Nanobody design against an SH3 domain-containing protein from Xanthomonadales

The target was an SH3 domain-containing protein from Xanthomonadales, and the chain shown may be only one domain of it. The binder was a nanobody, with residues in both chains counted in order from the first one shown. All structures and outcomes described here were computed, not measured, and would need experiments to confirm them.

Target sequence: MLRAITGTVTRDVDAEDALPLTLQAGDQVRVGQAHPDWPDYFWCDDGGLCAGWVPRSVLQITGMLGIAKVEYCSNHLSARAGDPVRIMWKGDGFPSIWCENRDGDRGWIPYDALDIPPDQGVETQ

Starting design: QVQLVESGGGLVQPGGSLRLSCVASGFTISTVSMNWFRQAPGKEREFVAGVAYSDGRTYYADSVKGRFTVSRDDAKNTVYLQMNSLKPEDTGVYYCKRVDFDIPEYLWGQGTQVTVSS

A model of the two together, with the target as the first chain:
Amino acid sequence: MLRAITGTVTRDVDAEDALPLTLQAGDQVRVGQAHPDWPDYFWCDDGGLCAGWVPRSVLQITGMLGIAKVEYCSNHLSARAGDPVRIMWKGDGFPSIWCENRDGDRGWIPYDALDIPPDQGVETQ
Amino acid sequence: QVQLVESGGGLVQPGGSLRLSCVASGFTISTVSMNWFRQAPGKEREFVAGVAYSDGRTYYADSVKGRFTVSRDDAKNTVYLQMNSLKPEDTGVYYCKRVDFDIPEYLWGQGTQVTVSS
């Protein structure tokens, strides 16, 4: 399928050595504070060892309880300037893009650290 | 003021034992999850063991199960890692890590060196 797009990393990114939060629909998390720069992201944890930033759109929130509505993984990917990455998913207004590196590892990379080919939908005929 | 200080590392022969300590200052360890990571030269840090804040459950990497025990002493604000049956592949710098679920900051200690060699 030709929908996979290769982007190029434009600056070094170092991901934190954290155990990523991996959610399936229906999973519960404790919802903590909002991200200081991304108002639709919350710091969440699973009650075990895992925590991460989770966008509000993933959760049904009641007080400090969040129920995942969809699958989500909070993993962030380390990358070096010049690295090619596959763009696996991007959402409008999201600060990061879900990518896969050459080793098959997947994670979020900040949008401002990527150079991505223009969207296919802007072609006029 | 907020810090983690590891101690108890050293040189030990294969099959030996060490007990690492991680003393926390400026916060209460019973409200956070506390993890041990290790890093061998030229390698990334890897998870070793941890204790969850919610119920005190302990978790272990497969490579250390049955040999290592993580524990927490809330009165001393200290986390321990008991390491038994040590192997050369356990060599590395051992770090204590706080994961605070109310404050999205990871806090790491400075590390303590463990060397297992004959």

In the model, the starting design sat on a patch of target strands and loops that mixed charged residues (R30, D45, E16) with greasy ones (L19, L49, W43, W53). Binder residues S33, A52, Y53 and S54 met the target's G47-G48 loop, and Y53 also hydrogen-bonded to R30 and D45. F47 and Y59 rested on the target's L49. The third loop did much of the rest: F101 lay against R30 and D45, D102 formed a salt bridge with R30, P104 sat among Q33, W43 and W53, and Y106 covered E16, A18 and W43. This was the first working design, and each later design was compared with the best one so far.

The first design combined four substitutions: A52S, Y53F, Y59W and D102Y. In the working design, A52 rested on the target's G48, Y53 bonded to R30 and D45, Y59 covered L49, and D102 paired with R30 while its backbone bonded to Q33. Together the changes were predicted to be strongly deleterious, and the working design was kept. None of the four new side chains could be placed reliably. One likely contributor is D102Y, which removed the negative charge facing R30, but the group does not show which change did the harm.

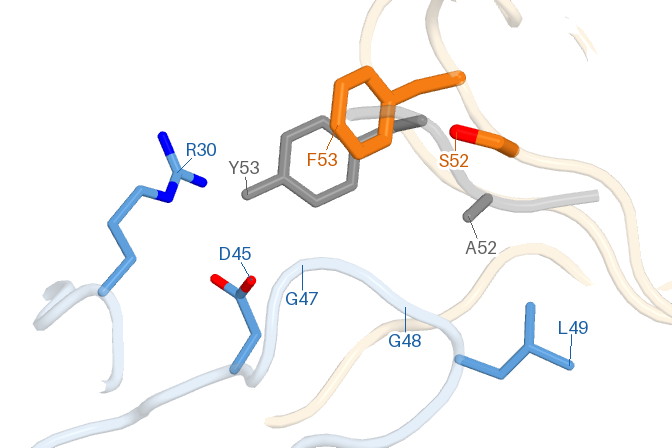
Y53F and A52S laid onto the earlier design's pose, with old side chains in gray, new ones in orange and target residues R30, D45, G47, G48 and L49 in blue. In every panel, a dashed line is a polar contact in that particular model; only those that persist from model to model count as bonds in the text.

The next design carried I103V alone. I103, in the third loop, only grazed the target's Q33 and W43. The substitution was predicted to be neutral, so the working design did not change. V103 made the same light contacts, although Y53 lost its packing against D45. Valine is only slightly smaller than isoleucine and just as greasy, which probably explains the small effect.

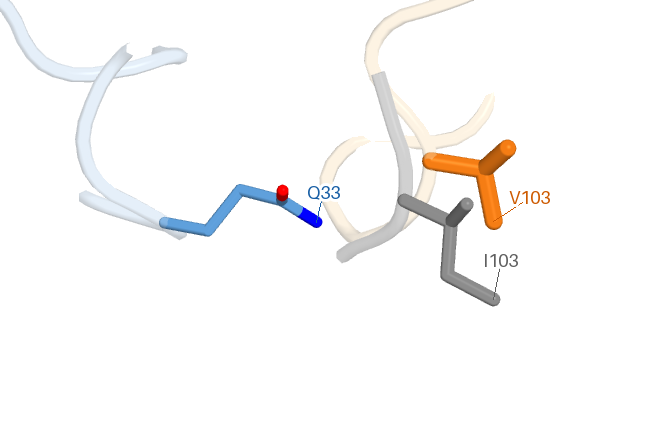
I103V beside the target's Q33.

Y53S was then tested by itself. Y53, in the second loop, hydrogen-bonded to the target's R30 and D45 and lay against D45 and G47. The modelled interface deteriorated badly, and the substitution was not carried forward. S53 had no dependable position. Serine keeps a hydroxyl but has no aromatic ring, so the lost ring surface is the likely reason.

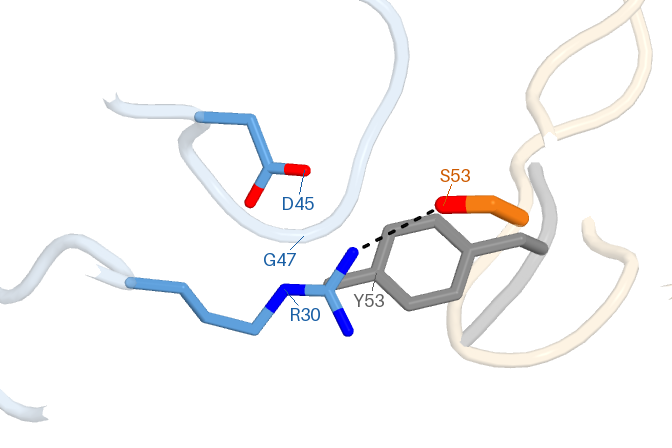
Y53S near the target's R30, D45 and G47.

Another design joined G50W, Y53D, Y59R and Y106K. G50 had only a faint contact with the target's L49, Y59 covered that same leucine, Y53 reached R30, D45 and G47, and Y106 lay over E16, A18 and W43. The combination was predicted to be strongly deleterious, and the working design stood. No new side chain was placed with confidence. Three aromatic residues had become charged ones, which probably cost contact with the greasy parts of the site, though the individual effects remain unknown.

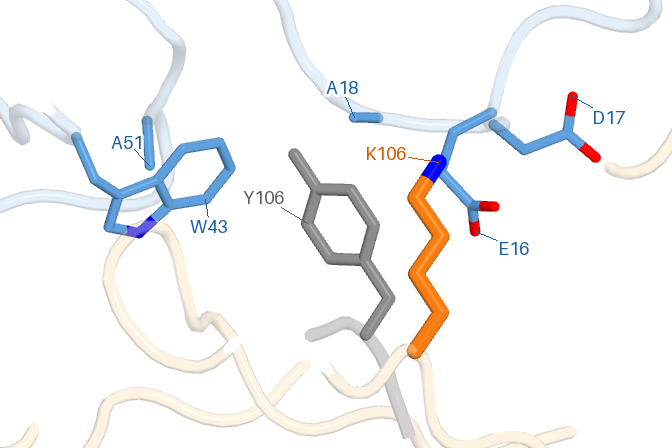
Y106K laid onto the earlier design's pose, near the target's E16, D17, A18, W43 and A51.

A52H was a single substitution in the second loop, where A52 rested against the target's G48. The modelled interface became far worse, and A52 was retained. The model offered no trustworthy position for H52. Histidine is much larger than alanine, so crowding against the G47-G48 loop is a reasonable inference.

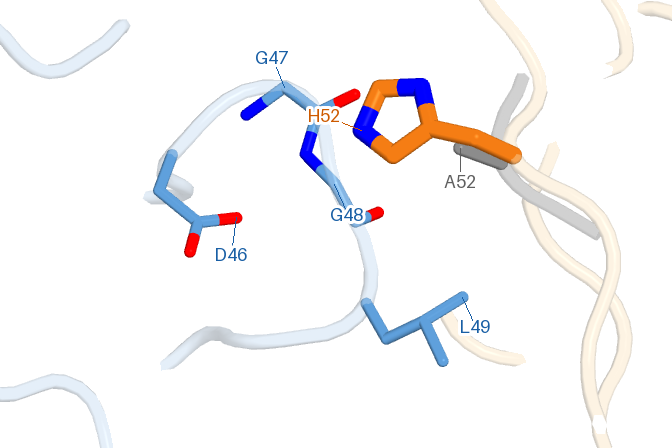
A52H laid onto the earlier design's pose, near the target's D46, G47, G48 and L49.

The following design brought together S33G, Y53D, I103T and P104E. The side chain of S33 hydrogen-bonded to the backbone of the target's G48, Y53 held R30, D45 and G47, I103 grazed Q33 and W43, and P104 sat against Q33, W43 and W53. As a set, these were predicted to be strongly deleterious, and none was adopted. All four positions lost a reliable placement. P104E put a charge beside two tryptophans, a plausible part of the problem, but the design cannot separate it from the other three changes.

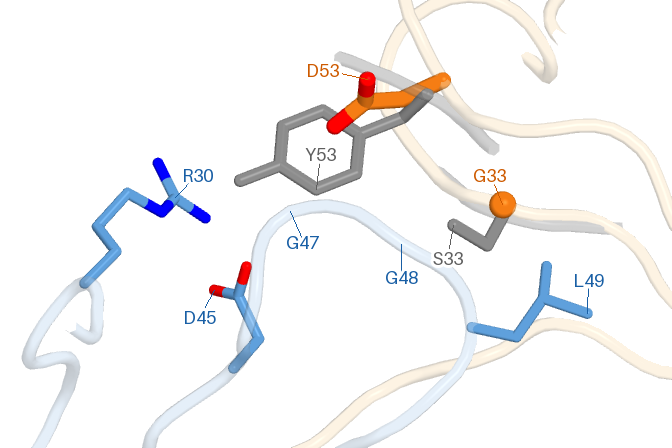
Y53D and S33G laid onto the earlier design's pose, near the target's R30, D45, G47, G48 and L49.

D100G changed one residue of the third loop. D100 met the target through its backbone, which hydrogen-bonded to W43. The substitution was predicted to be neutral, and the working design remained as it was. G100 kept the backbone bond. Nearby, T31, S54 and F101 gained backbone hydrogen bonds, while F101 lost its packing on D45 and P104 lost its packing on Q33. Since the contact did not use the aspartate side chain, removing that side chain probably mattered little.

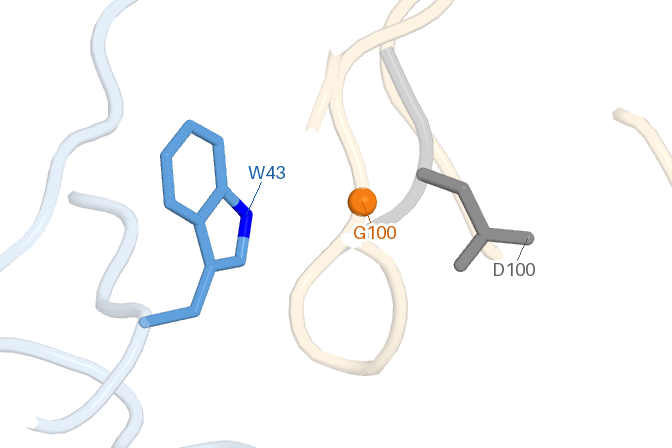
D100G near the target's W43.

V99I was also tested alone. V99 came only lightly against the target's A51. The modelled interface deteriorated, though less severely than in the worst cases, and V99 was kept. I99 could not be placed with confidence. Isoleucine is slightly larger, so a tight fit may be the cause, but the light starting contact does not settle it.

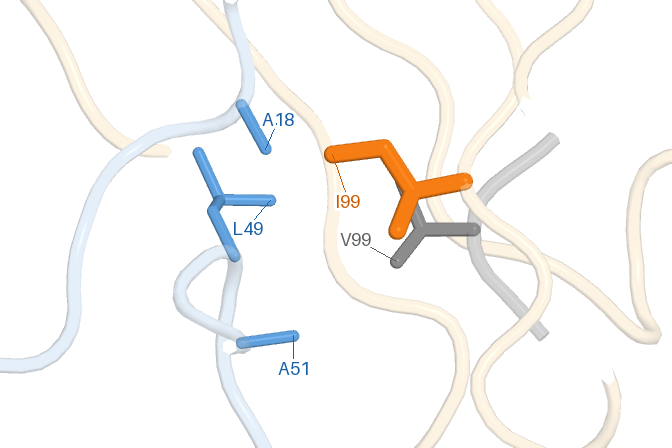
V99I near the target's A18, L49 and A51.

A further design combined G50I, Y53W, S54W and K97Y. G50 lightly met the target's L49, Y53 held R30, D45 and G47, the side chain of S54 bonded to the backbone of G47, and that of K97 bonded to the backbone of D17. The group was predicted to be strongly deleterious, and the working design was left alone. None of the new residues had a dependable placement. Extra bulk at G50 and S54, both close to the target, is a likely contributor, but no single change can be blamed.

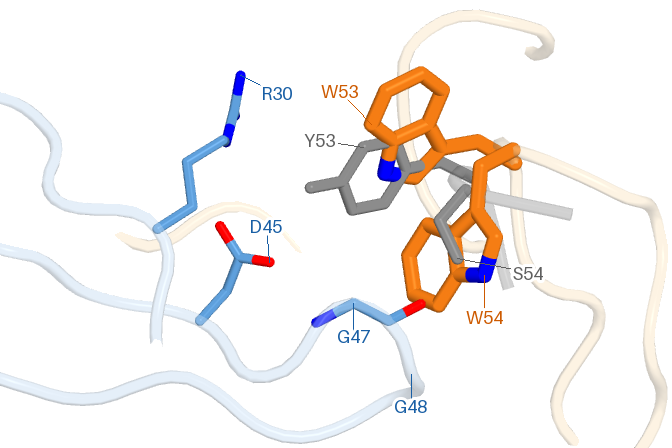
S54W and Y53W laid onto the earlier design's pose, near the target's R30, D45, G47 and G48.

N35T came next, in the first loop, where N35 had only a slight contact with the target's L49. It was predicted to be beneficial, and the design with T35 became the working design. T35 now rested firmly on L49, K97 reached A18 and V99 reached L49. In exchange, F101 lost its packing on D45, P104 lost its packing on Q33, and D102 lost its backbone bond to Q33. Threonine's methyl group probably suits a leucine neighbor.

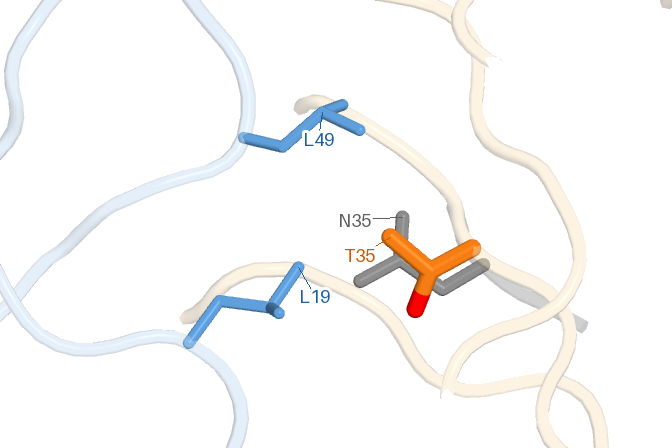
N35T near the target's L19 and L49.

D102E was made in this new background, where D102 lay against the target's Q33. The substitution was predicted to be neutral, and D102 stayed. E102 made only slight contact with Q33 and W43. Glutamate keeps the negative charge on a longer side chain, which may be why so little changed.

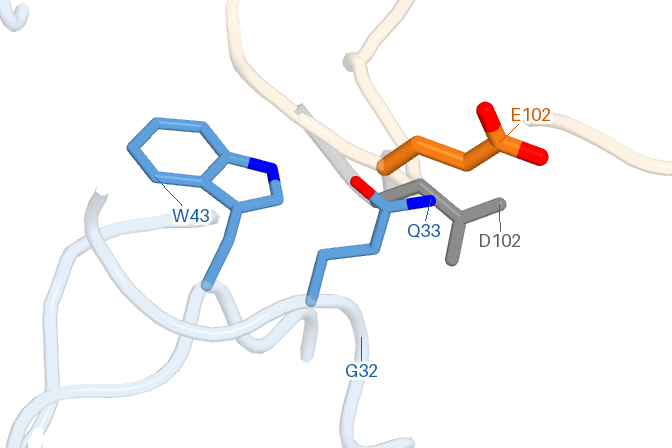
D102E near the target's G32, Q33 and W43.

The next design held T35N, K97Q, I103V and Y106F, the first of which restored the original residue. In the working design, T35 rested on the target's L49, K97 on A18 and I103 on Q33, while Y106 lay against E16 and hydrogen-bonded to W53. The modelled interface improved, and all four substitutions were carried forward. The side chain of N35 now bonded to the backbone of L49 as well as packing on it, F106 lay on W43, V103 touched W43 lightly, and Q97 had no steady contact. V99 moved from L49 to A51, F101 added V31 and G32, and Y53 lost G47. F106 is less polar than tyrosine, which may suit W43, but the gain belongs to the group.

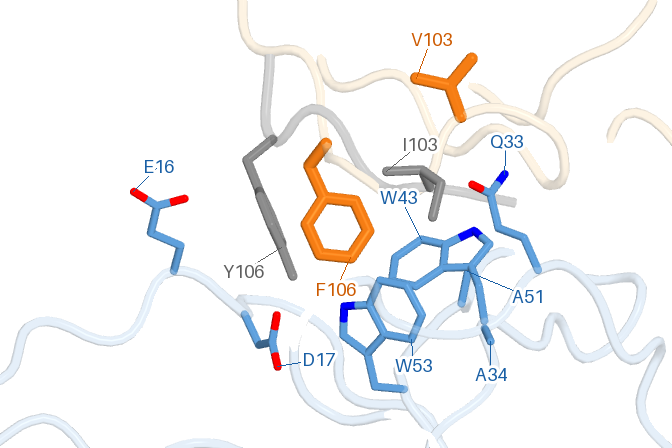
Y106F and I103V near the target's E16, D17, Q33, A34, W43, A51 and W53.

N35S, V51T, Y53R and D100E were then combined. N35 bonded to and packed on the target's L49, V51 grazed that leucine, Y53 bonded to and lay against R30, and the backbone of D100 bonded to W43. The set was predicted to be strongly deleterious, and the working design was retained. No new side chain settled reliably. Y53R placed a positive charge near the positive R30, so repulsion is a fair guess, though the other three changes may have contributed.

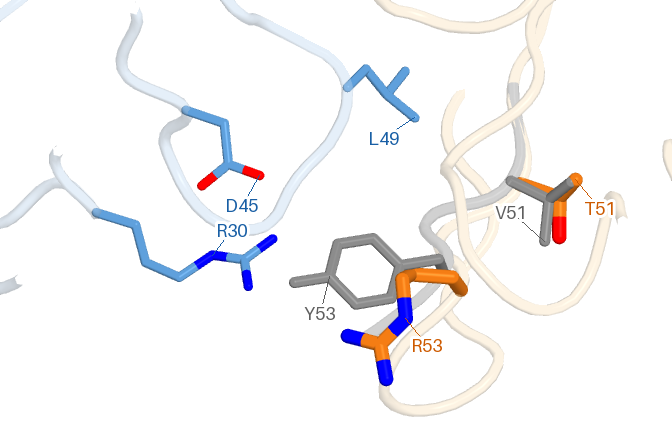
Y53R and V51T laid onto the earlier design's pose, near the target's R30, D45 and L49.

F101E was a single substitution in the third loop. F101 lay across the target's R30, V31, G32, D45 and M64. The modelled interface deteriorated badly, and F101 was kept. E101 had no reliable position. A charged side chain is a poor replacement for a large greasy one beside V31 and M64, which likely explains the loss.

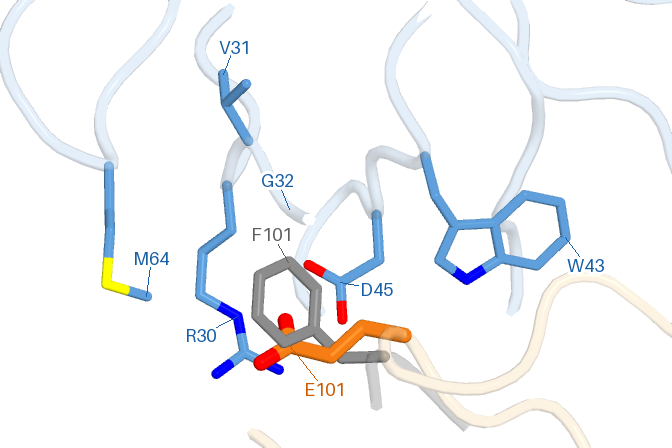
F101E laid onto the earlier design's pose, near the target's R30, V31, G32, W43, D45 and M64.

Y53F was tested alone in the same background, where Y53 both bonded to the target's R30 and lay against it. It was predicted to be neutral, and Y53 remained. F53 still lay against R30 without the hydrogen bond. This suggests that the ring matters more here than the hydroxyl.

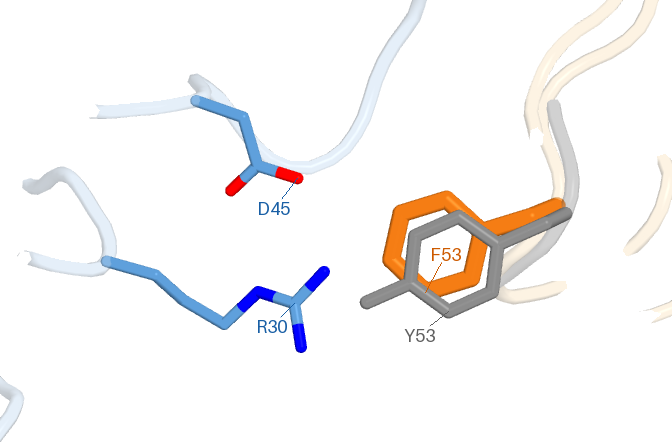
Y53F near the target's R30 and D45.

The best design overall was therefore the one that gained T35N, K97Q, I103V and Y106F together. With N35 restored, it differed from the starting design by K97Q, I103V and Y106F. It was predicted to be far better than the start, although its modelled interface was only moderately certain.

Best design: QVQLVESGGGLVQPGGSLRLSCVASGFTISTVSMNWFRQAPGKEREFVAGVAYSDGRTYYADSVKGRFTVSRDDAKNTVYLQMNSLKPEDTGVYYCQRVDFDVPEFLWGQGTQVTVSS

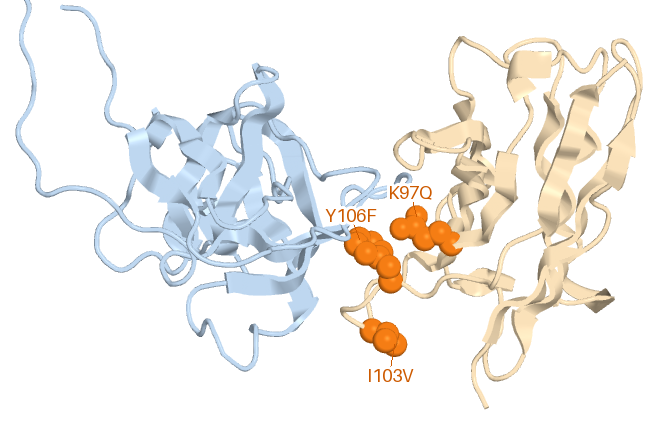
The whole final complex, with the target in pale blue, the binder in pale orange and the side chains that differ from the start as orange spheres.

The predictions favor a binder that covers this target's greasy surface with well-placed rings and keeps small residues near the G47-G48 loop. F101 is the clearest anchor, and a charge there is best avoided. Position 53 wants an aromatic ring: tyrosine and phenylalanine scored alike in the best design, serine failed, and tryptophan, aspartate and arginine appeared only in failed groups. Position 52 favors alanine over histidine, and position 99 favors valine over isoleucine. At position 35, which meets L49, threonine beat asparagine in the starting background, yet asparagine returned in the best design, so either may serve. Positions 100 and 103 tolerated glycine and valine respectively, and position 102 accepted either acidic residue. S33, Y59 and P104 make contacts worth keeping, but they were changed only in groups, so their individual importance is unproven. The same doubt applies to the benefit of Q97 and F106, which were never tested apart.